Q: The target is a response regulator receiver protein from Cyanophyceae, possibly just one domain of it: MQDLPNQRLVLVLQSEPTHRQLIQGMLAEHDVHPHIVAIDNTQDALNFLRQQEQFANSHRPDLILLDLELGGKTTGYDLLALLKTDPSLRRIPIIVLTLSDRLEDIVKTYAVQGNCYVIRPGDRQQLAETIRRIEDFWLKIVTLPRE

The starting design is a 94-residue minibinder: SEIVRRLISLLQLFIQLLVIVRVQEREFDEEKALDYFKEELEEVAGDNEEALEKAESFAEEILEAYEESESLEELREAFSEIYEEAIEELEELS

The predicted pose of the binder on its target:
């Protein structure tokens, strides 16, 4: 058994329970199931990423899927800005999966540019297709790491 | 058209995935990546062979730029140029 320490870790940061369960289900449908951790608020997300409190034994994620509305309208945006400026966390790739159509959130996301990509799905099928492609690429194309 | 918009969006997704691979210093099989990109572009393009040919050519350019770029800054600049060209040429088909 050689796959446990190198399993991909995807951190899902989504406050709305229905959306969180939907994204987890879409990620889990892939045959090479990543380890999925889903967190619904900014404080637990920071504790996870900093290995603090109940997350002392957490591992650094290979990918973060971030909802801009985590913990409120602008809370996910504040977390995004923090992650991009923290030297220990800024190399973690972030894909923003926003269900908001507010232009302000989209503009703020682009202004923090770096390793993030904003996805605003028009419906659940567009979200599923995008998640499937992200998962396909990370699980089928990218060679598993690494330490 | 809807097909063109989806092809452009898919090329953008491929670009962003490759940026993440570079930042995370991960490796991948380039032939498998190109085959995957083309398969997904074909699924979106359907019978629109002209749009498909252009989109597949841009996917090839994206991977070539990935291989040729020596820094993240060079990579992002090359990807931005390819993406702008892709928008212009694919939208002309609409």
């Amino acid at each position: 058994m050689q796959d446990l320490p190198n399993q991909r870790l995807v951190l899902v940061l989504q406050s709305e329970p229905t959306h969180r369960q939907l994204i987890q289900g879409m990620l889990a449908e892939h045959d090479v199931h990543p380890h999925i951790v889903a967190i619904d608020n900014t404080q637990d997300a920071l504790n996870f990423l900093r290995q603090q409190e109940q997350f002392a034994n957490s591992h650094r994620p290979d990918l973060i899927l971030l909802d801009l509305e985590l913990g409120g309208k602008t809370t996910g945006y504040d977390l995004l800005a923090l992650l991009k400026t923290d030297p220990s966390l800024r190399r973690i790739p972030i894909i923003v999966l926003t269900l908001s159509d507010r232009l302000e959130d989209i503009v703020k996301t682009y202004a923090v540019q770096g390793n993030c990509y904003v996805i605003r799905p028009g419906d659940r099928q567009q979200l599923a297709e995008t998640i499937r492609r992200i998962e396909d690429f990370w699980l089928k194309i990218v060679t598993l790491p690494r330490e | 058209s809807e097909i063109v918009r989806r092809l452009i969006s898919l090329l953008q997704l491929f670009i962003q995935l490759l940026v993440i691979v570079r930042v995370q210093e991960r490796e991948f099989d380039e032939e498998k990546a190109l085959d995957y990109f083309k398969e997904e572009l074909e699924e979106v393009a359907g019978d629109n062979e002209e749009a498909l040919e252009k989109a597949e050519s841009f996917a090839e350019e994206i991977l070539e730029a990935y291989e040729e770029s020596e820094s993240l800054e060079e990579l992002r600049e090359a990807f931005s140029e390819i993406y702008e060209e892709a928008i212009e040429e694919l939208e002309e088909l609409s």

Where do they meet?

A: The binder's first two helices and connecting loop cover the target's Pro93, Tyr117, Phe137, Trp138 and Ile141, with salt bridges to its Glu129, Arg132 and Arg133. All structures, and every gain, loss or tie, are computed estimates rather than measurements. Each change is compared with the best design so far and kept only if it improves on it.

Q: Is p.Leu18Met bad news for predicted binding?

A: No, neither good nor bad. In the first helix, leucine only grazes target Phe137, while methionine rests against it. Binder Phe28 loses target Ile141, perhaps offsetting that.

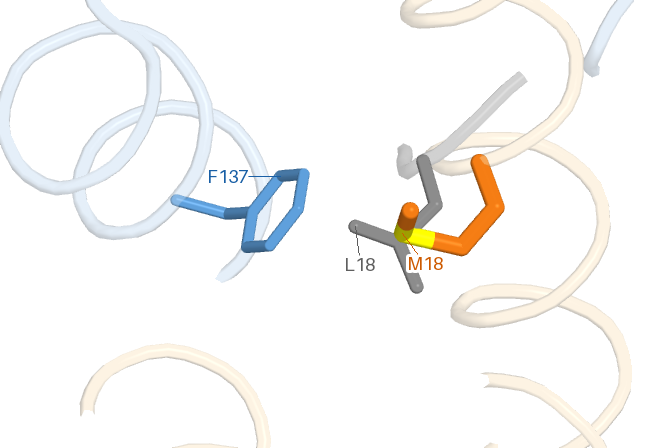
The p.Leu18Met change beside target Phe137, with the old side chain gray, the new one orange and target residues blue. Dashes in these pictures mark polar contacts in a single prediction; some don't hold up in repeat predictions, and the text doesn't count them.

Q: Evaluate p.Arg6Pro: better, worse or equivalent?

A: Equivalent, as modelled. The first helix gives up a salt bridge to target Glu129, while binder Ile20 gains target Cys116. That bridge seems dispensable.

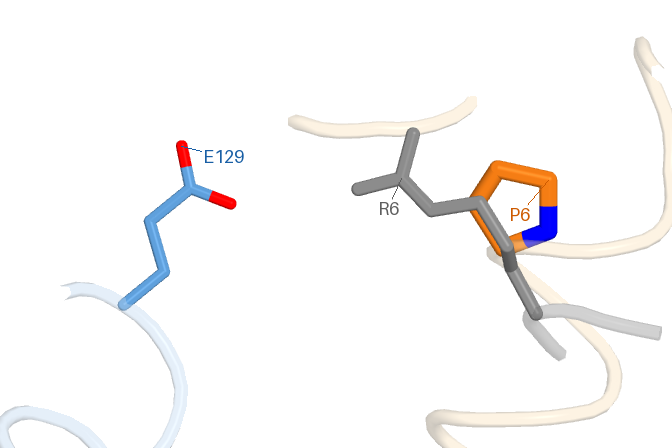
The p.Arg6Pro change with target Glu129.

Q: Determine whether predicted binding rises after p.Val23Asp.

A: Yes, it rises. Late in the first helix, valine only brushes target Arg91 and Asn115. Aspartate forms a salt bridge with target Lys84, and binder Gln24 settles against target Arg91. An acid probably suits this positively charged edge. The change is kept.

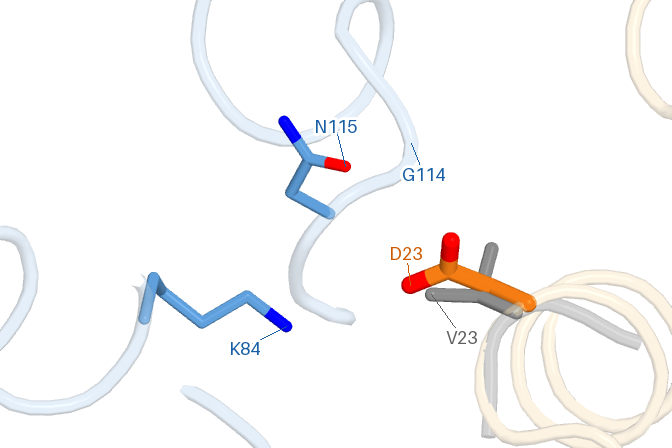
The p.Val23Asp change, with the old binder laid onto the new pose, near target Lys84, Gly114 and Asn115.

Q: Does p.Glu27Met hurt predicted binding?

A: No, it neither hurts nor helps. This loop position hydrogen-bonds to target Thr143 backbone to backbone, which methionine does too.

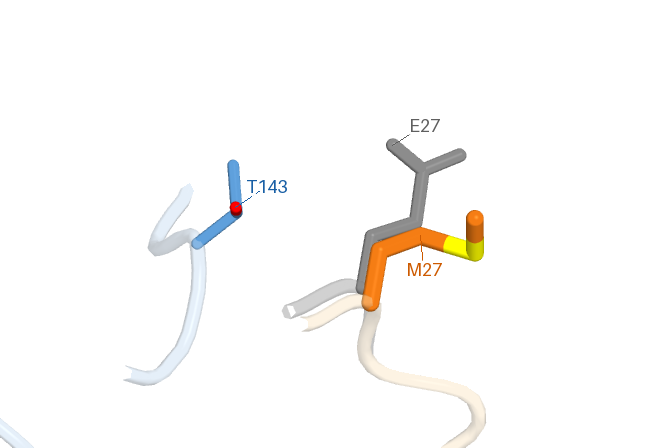
The p.Glu27Met change with target Thr143.

Q: How does p.Val19Tyr compare?

A: It is predicted to be equivalent. Valine in the first helix skims target Gly114, whereas tyrosine lies against both Gly114 and Tyr117. The added contact brings no evident benefit.

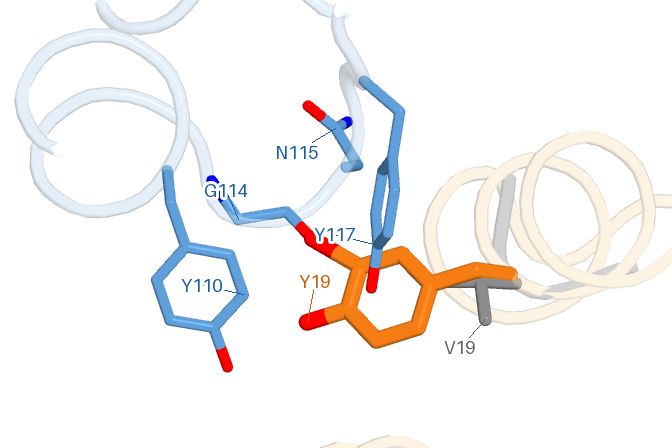
The p.Val19Tyr change near target Gly114 and Tyr117.

Q: Does computed binding rise after p.Gln24Tyr?

A: Yes, it rises. At the first helix's end, glutamine touches target Arg91 and Pro93. Tyrosine keeps these, adds Ile92 and hydrogen-bonds to its backbone. A broad ring with a polar tip probably fits this target loop better. It joins Asp23 in the best design so far.

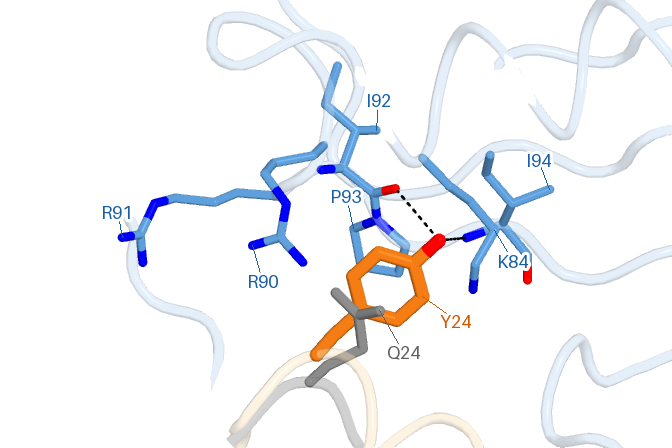
The p.Gln24Tyr change with target Arg91, Ile92 and Pro93.

Q: Is p.Leu17Gln bad news?

A: Neither good nor bad, by prediction. Glutamine keeps leucine's contact with target Phe137 and adds a hydrogen bond to Trp138. Binder Asp23 and Tyr24 gain target Arg90, while binder Ile20 loses target Ile95. The new bond may just repay the cost of a polar group among aromatic rings.

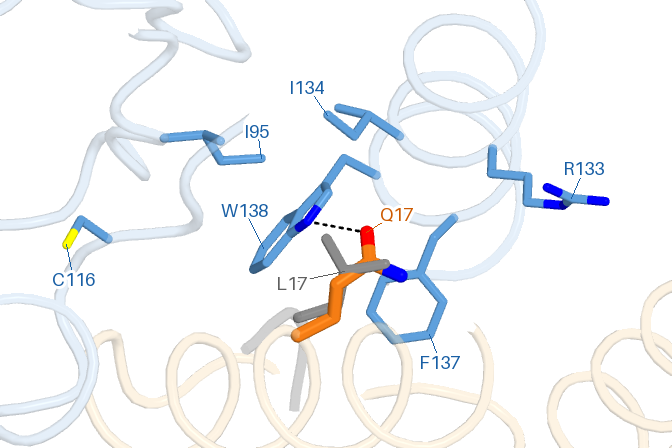
The p.Leu17Gln change with target Phe137 and Trp138.

Q: Evaluate p.Gln16Tyr.

A: A better binder, as modelled. Midway along the first helix, glutamine meets target Cys116 and Tyr117. Tyrosine also reaches Ile95, Gly114 and Asn115, and hydrogen-bonds to the Val96 backbone. Binder Arg76 gains a bond to the backbone of target Gly114. The ring likely fills space while its hydroxyl anchors it. This change is carried forward too.

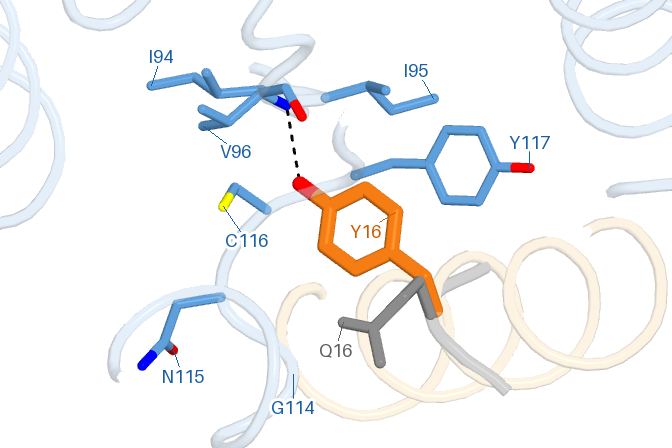
The p.Gln16Tyr change among target Ile95, Val96, Cys116 and Tyr117.

Q: Determine whether predicted binding rises after p.Tyr16Asp.

A: No, it falls. Aspartate loses tyrosine's contacts, including the bond to target Val96, and hardly reaches target Val118 and Ile119. Target Tyr117 trades binder Ser9, Gln12 and Leu13 for Val19 and Ile20. A short acid probably cannot fill or anchor this spot, so Tyr16 stays.

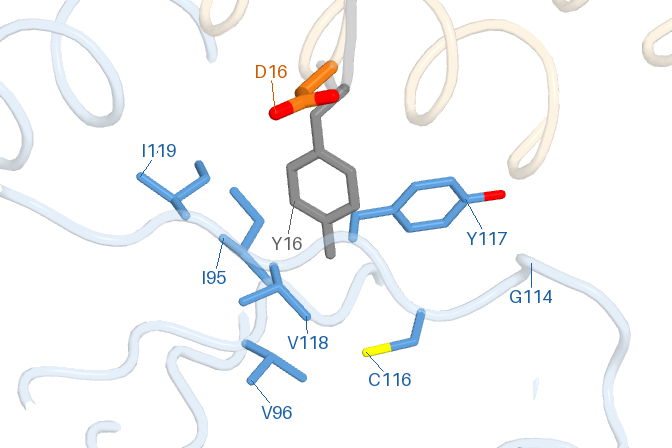
The p.Tyr16Asp change near target Val96, Tyr117, Val118 and Ile119.

Q: Is p.Glu27Ala harmful?

A: No, its predicted effect is neutral. Even alanine preserves the loop's backbone bond to target Thr143, though binder Lys32 slips away from target Ile141.

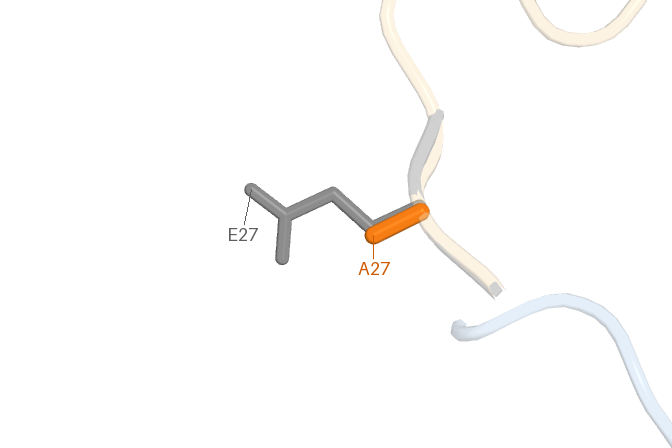
The p.Glu27Ala change, with no target residue close enough to be drawn.

Q: Is p.Val21Trp better, worse or equivalent?

A: Worse, by prediction. Valine in the first helix nestles against target Phe137 and Trp138. Tryptophan adds Pro93 and Val142, but binder Arg76 loses its bond to target Gly114. The bulky ring may nudge the binder out of position despite touching more. Val21 stays.

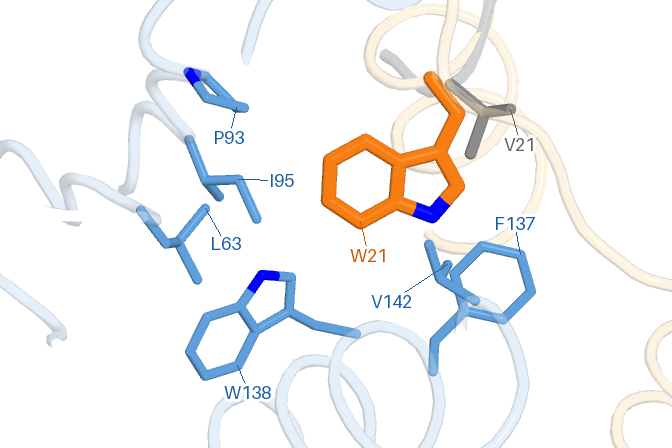
The p.Val21Trp change among target Pro93, Phe137, Trp138 and Val142.

Q: Does modelled binding rise with p.Lys32Glu?

A: No, it stays flat. Either residue in the second helix leans on target Ile141, so the contact probably depends on the side chain's carbon stem rather than its charge.

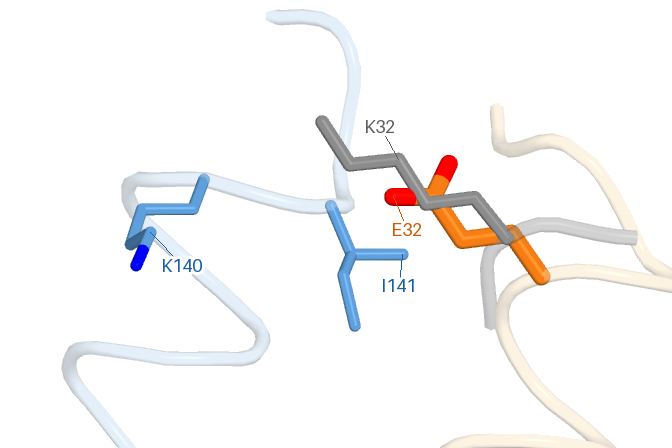
The p.Lys32Glu change beside target Lys140 and Ile141.

Q: Is p.Tyr16Lys bad news for predicted binding?

A: No, neither good nor bad. Lysine gives up most of tyrosine's partners but lies along target Tyr117, Val118 and Ile119, bonding to the Val118 backbone instead of Val96. Neighbouring contacts shift much as with aspartate. Reach plus a backbone hydrogen bond may be what tyrosine and lysine share. The tie leaves Tyr16 in place.

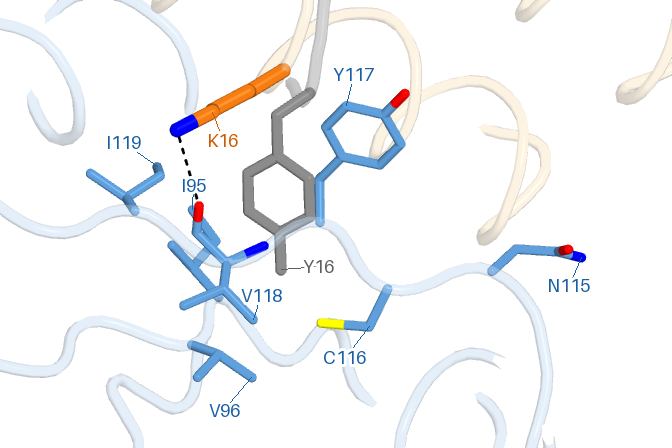
The p.Tyr16Lys change near target Val96, Tyr117, Val118 and Ile119.

Q: Evaluate p.Ser9Arg.

A: Equivalent, as computed. Serine in the first helix hydrogen-bonds to target Tyr117 and Gln126. Arginine keeps the bond from its own backbone to Tyr117, rests against that residue and bonds to the backbone of target Val118. Elsewhere, binder Glu25 pairs with target Arg91, while binder Tyr16 loses target Ile95. These exchanges seem to balance.

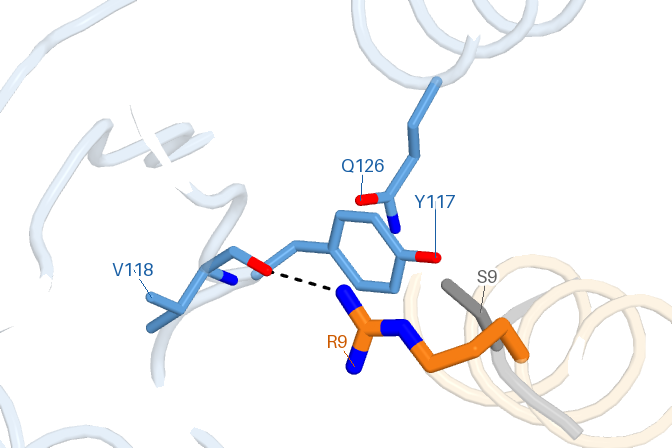
The p.Ser9Arg change with target Tyr117, Val118 and Gln126.

Q: Determine whether binding rises after p.Ser9Ile.

A: No, the prediction stays flat. The backbone bond to target Tyr117 survives, while serine's side-chain bonds to Tyr117 and Gln126 disappear, suggesting they contribute little.

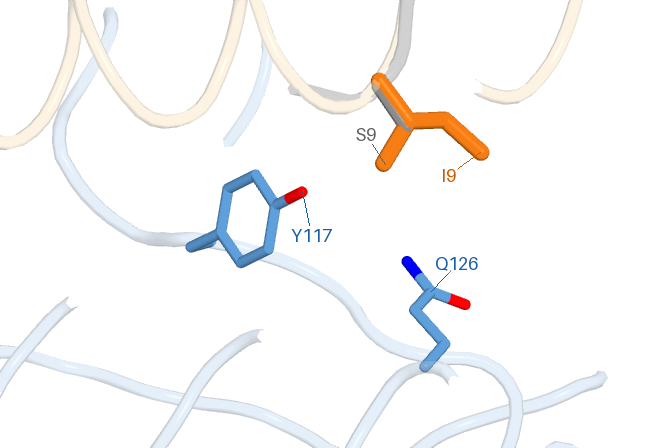
The p.Ser9Ile change with target Tyr117 and Gln126.

Q: Does p.Glu27Leu hurt?

A: It is expected neither to hurt nor to help. Binder Lys32 and Arg76 lose target Ile141 and Asn115 respectively, but the backbone bond to target Thr143 persists, as with methionine and alanine.

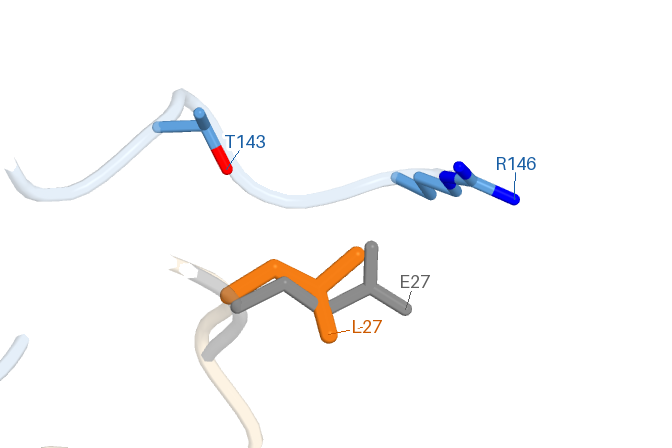
The p.Glu27Leu change near target Thr143 and Arg146.

Q: How does p.Phe37Trp compare?

A: It is modelled as equivalent. Tryptophan in the second helix keeps phenylalanine's contact with target Phe137 and adds Arg133. Binder Glu40 no longer rests against that arginine, but also escapes the like charge of target Asp136. Either ring seems adequate.

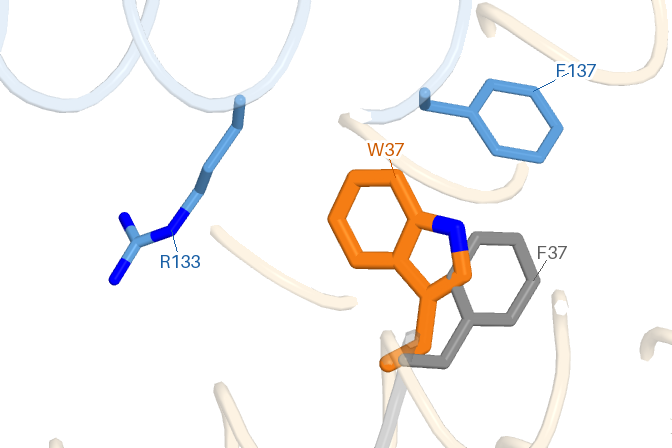
The p.Phe37Trp change with target Arg133 and Phe137.

Q: Does predicted binding rise after p.Glu43Asp?

A: No, it stays flat. The shorter acid in the second helix loses the salt bridge to target Arg132 and only grazes Arg133. Binder Glu40 also pairs with Arg132, which may make that bridge redundant.

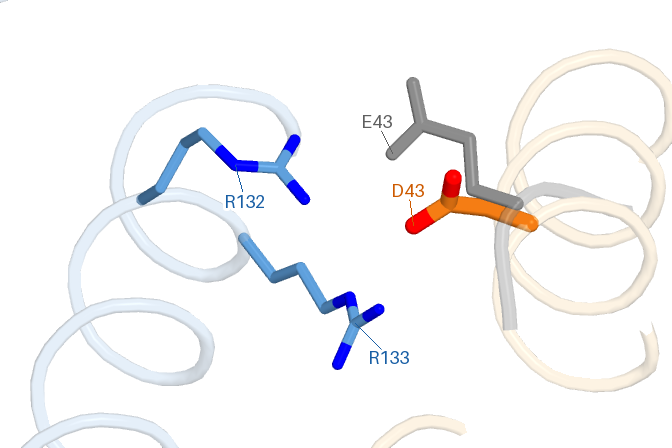
The p.Glu43Asp change with target Arg132 and Arg133.

Q: Which design is best overall?

A: The one carrying p.Val23Asp, p.Gln24Tyr and p.Gln16Tyr. It is predicted to bind far better than the start, with a confidently modelled interface: SEIVRRLISLLQLFIYLLVIVRDYEREFDEEKALDYFKEELEEVAGDNEEALEKAESFAEEILEAYEESESLEELREAFSEIYEEAIEELEELS

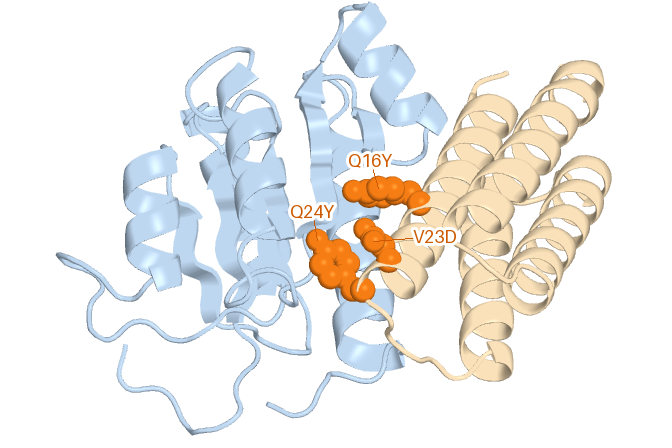
The final complex, with the target pale blue, the binder pale orange and side chains that differ from the start as orange spheres.

Q: What does this target want from a binder?

A: The predictions favor a first helix that combines nonpolar contact with bonds to the target's backbone. Binder position 16 wants a long side chain able to make such a bond near target Tyr117: tyrosine, or about equally lysine. Position 23 favors an acid facing target Lys84. Position 24 favors tyrosine along target Arg91 to Pro93, where it bonds to the Ile94 backbone in the final model.

Binder Leu17, Ile20, Val21 and Phe37 cover target Phe137 and Trp138, with glutamine tolerated at 17 and tryptophan at 37. Binder positions 9 and 27 hold on through their backbones and accept varied side chains, and the salt bridges from 6 and 43 each appear dispensable. The predictions argue against a short acid at 16 or a bulky ring at 21, and extra contact alone is no assurance of a gain.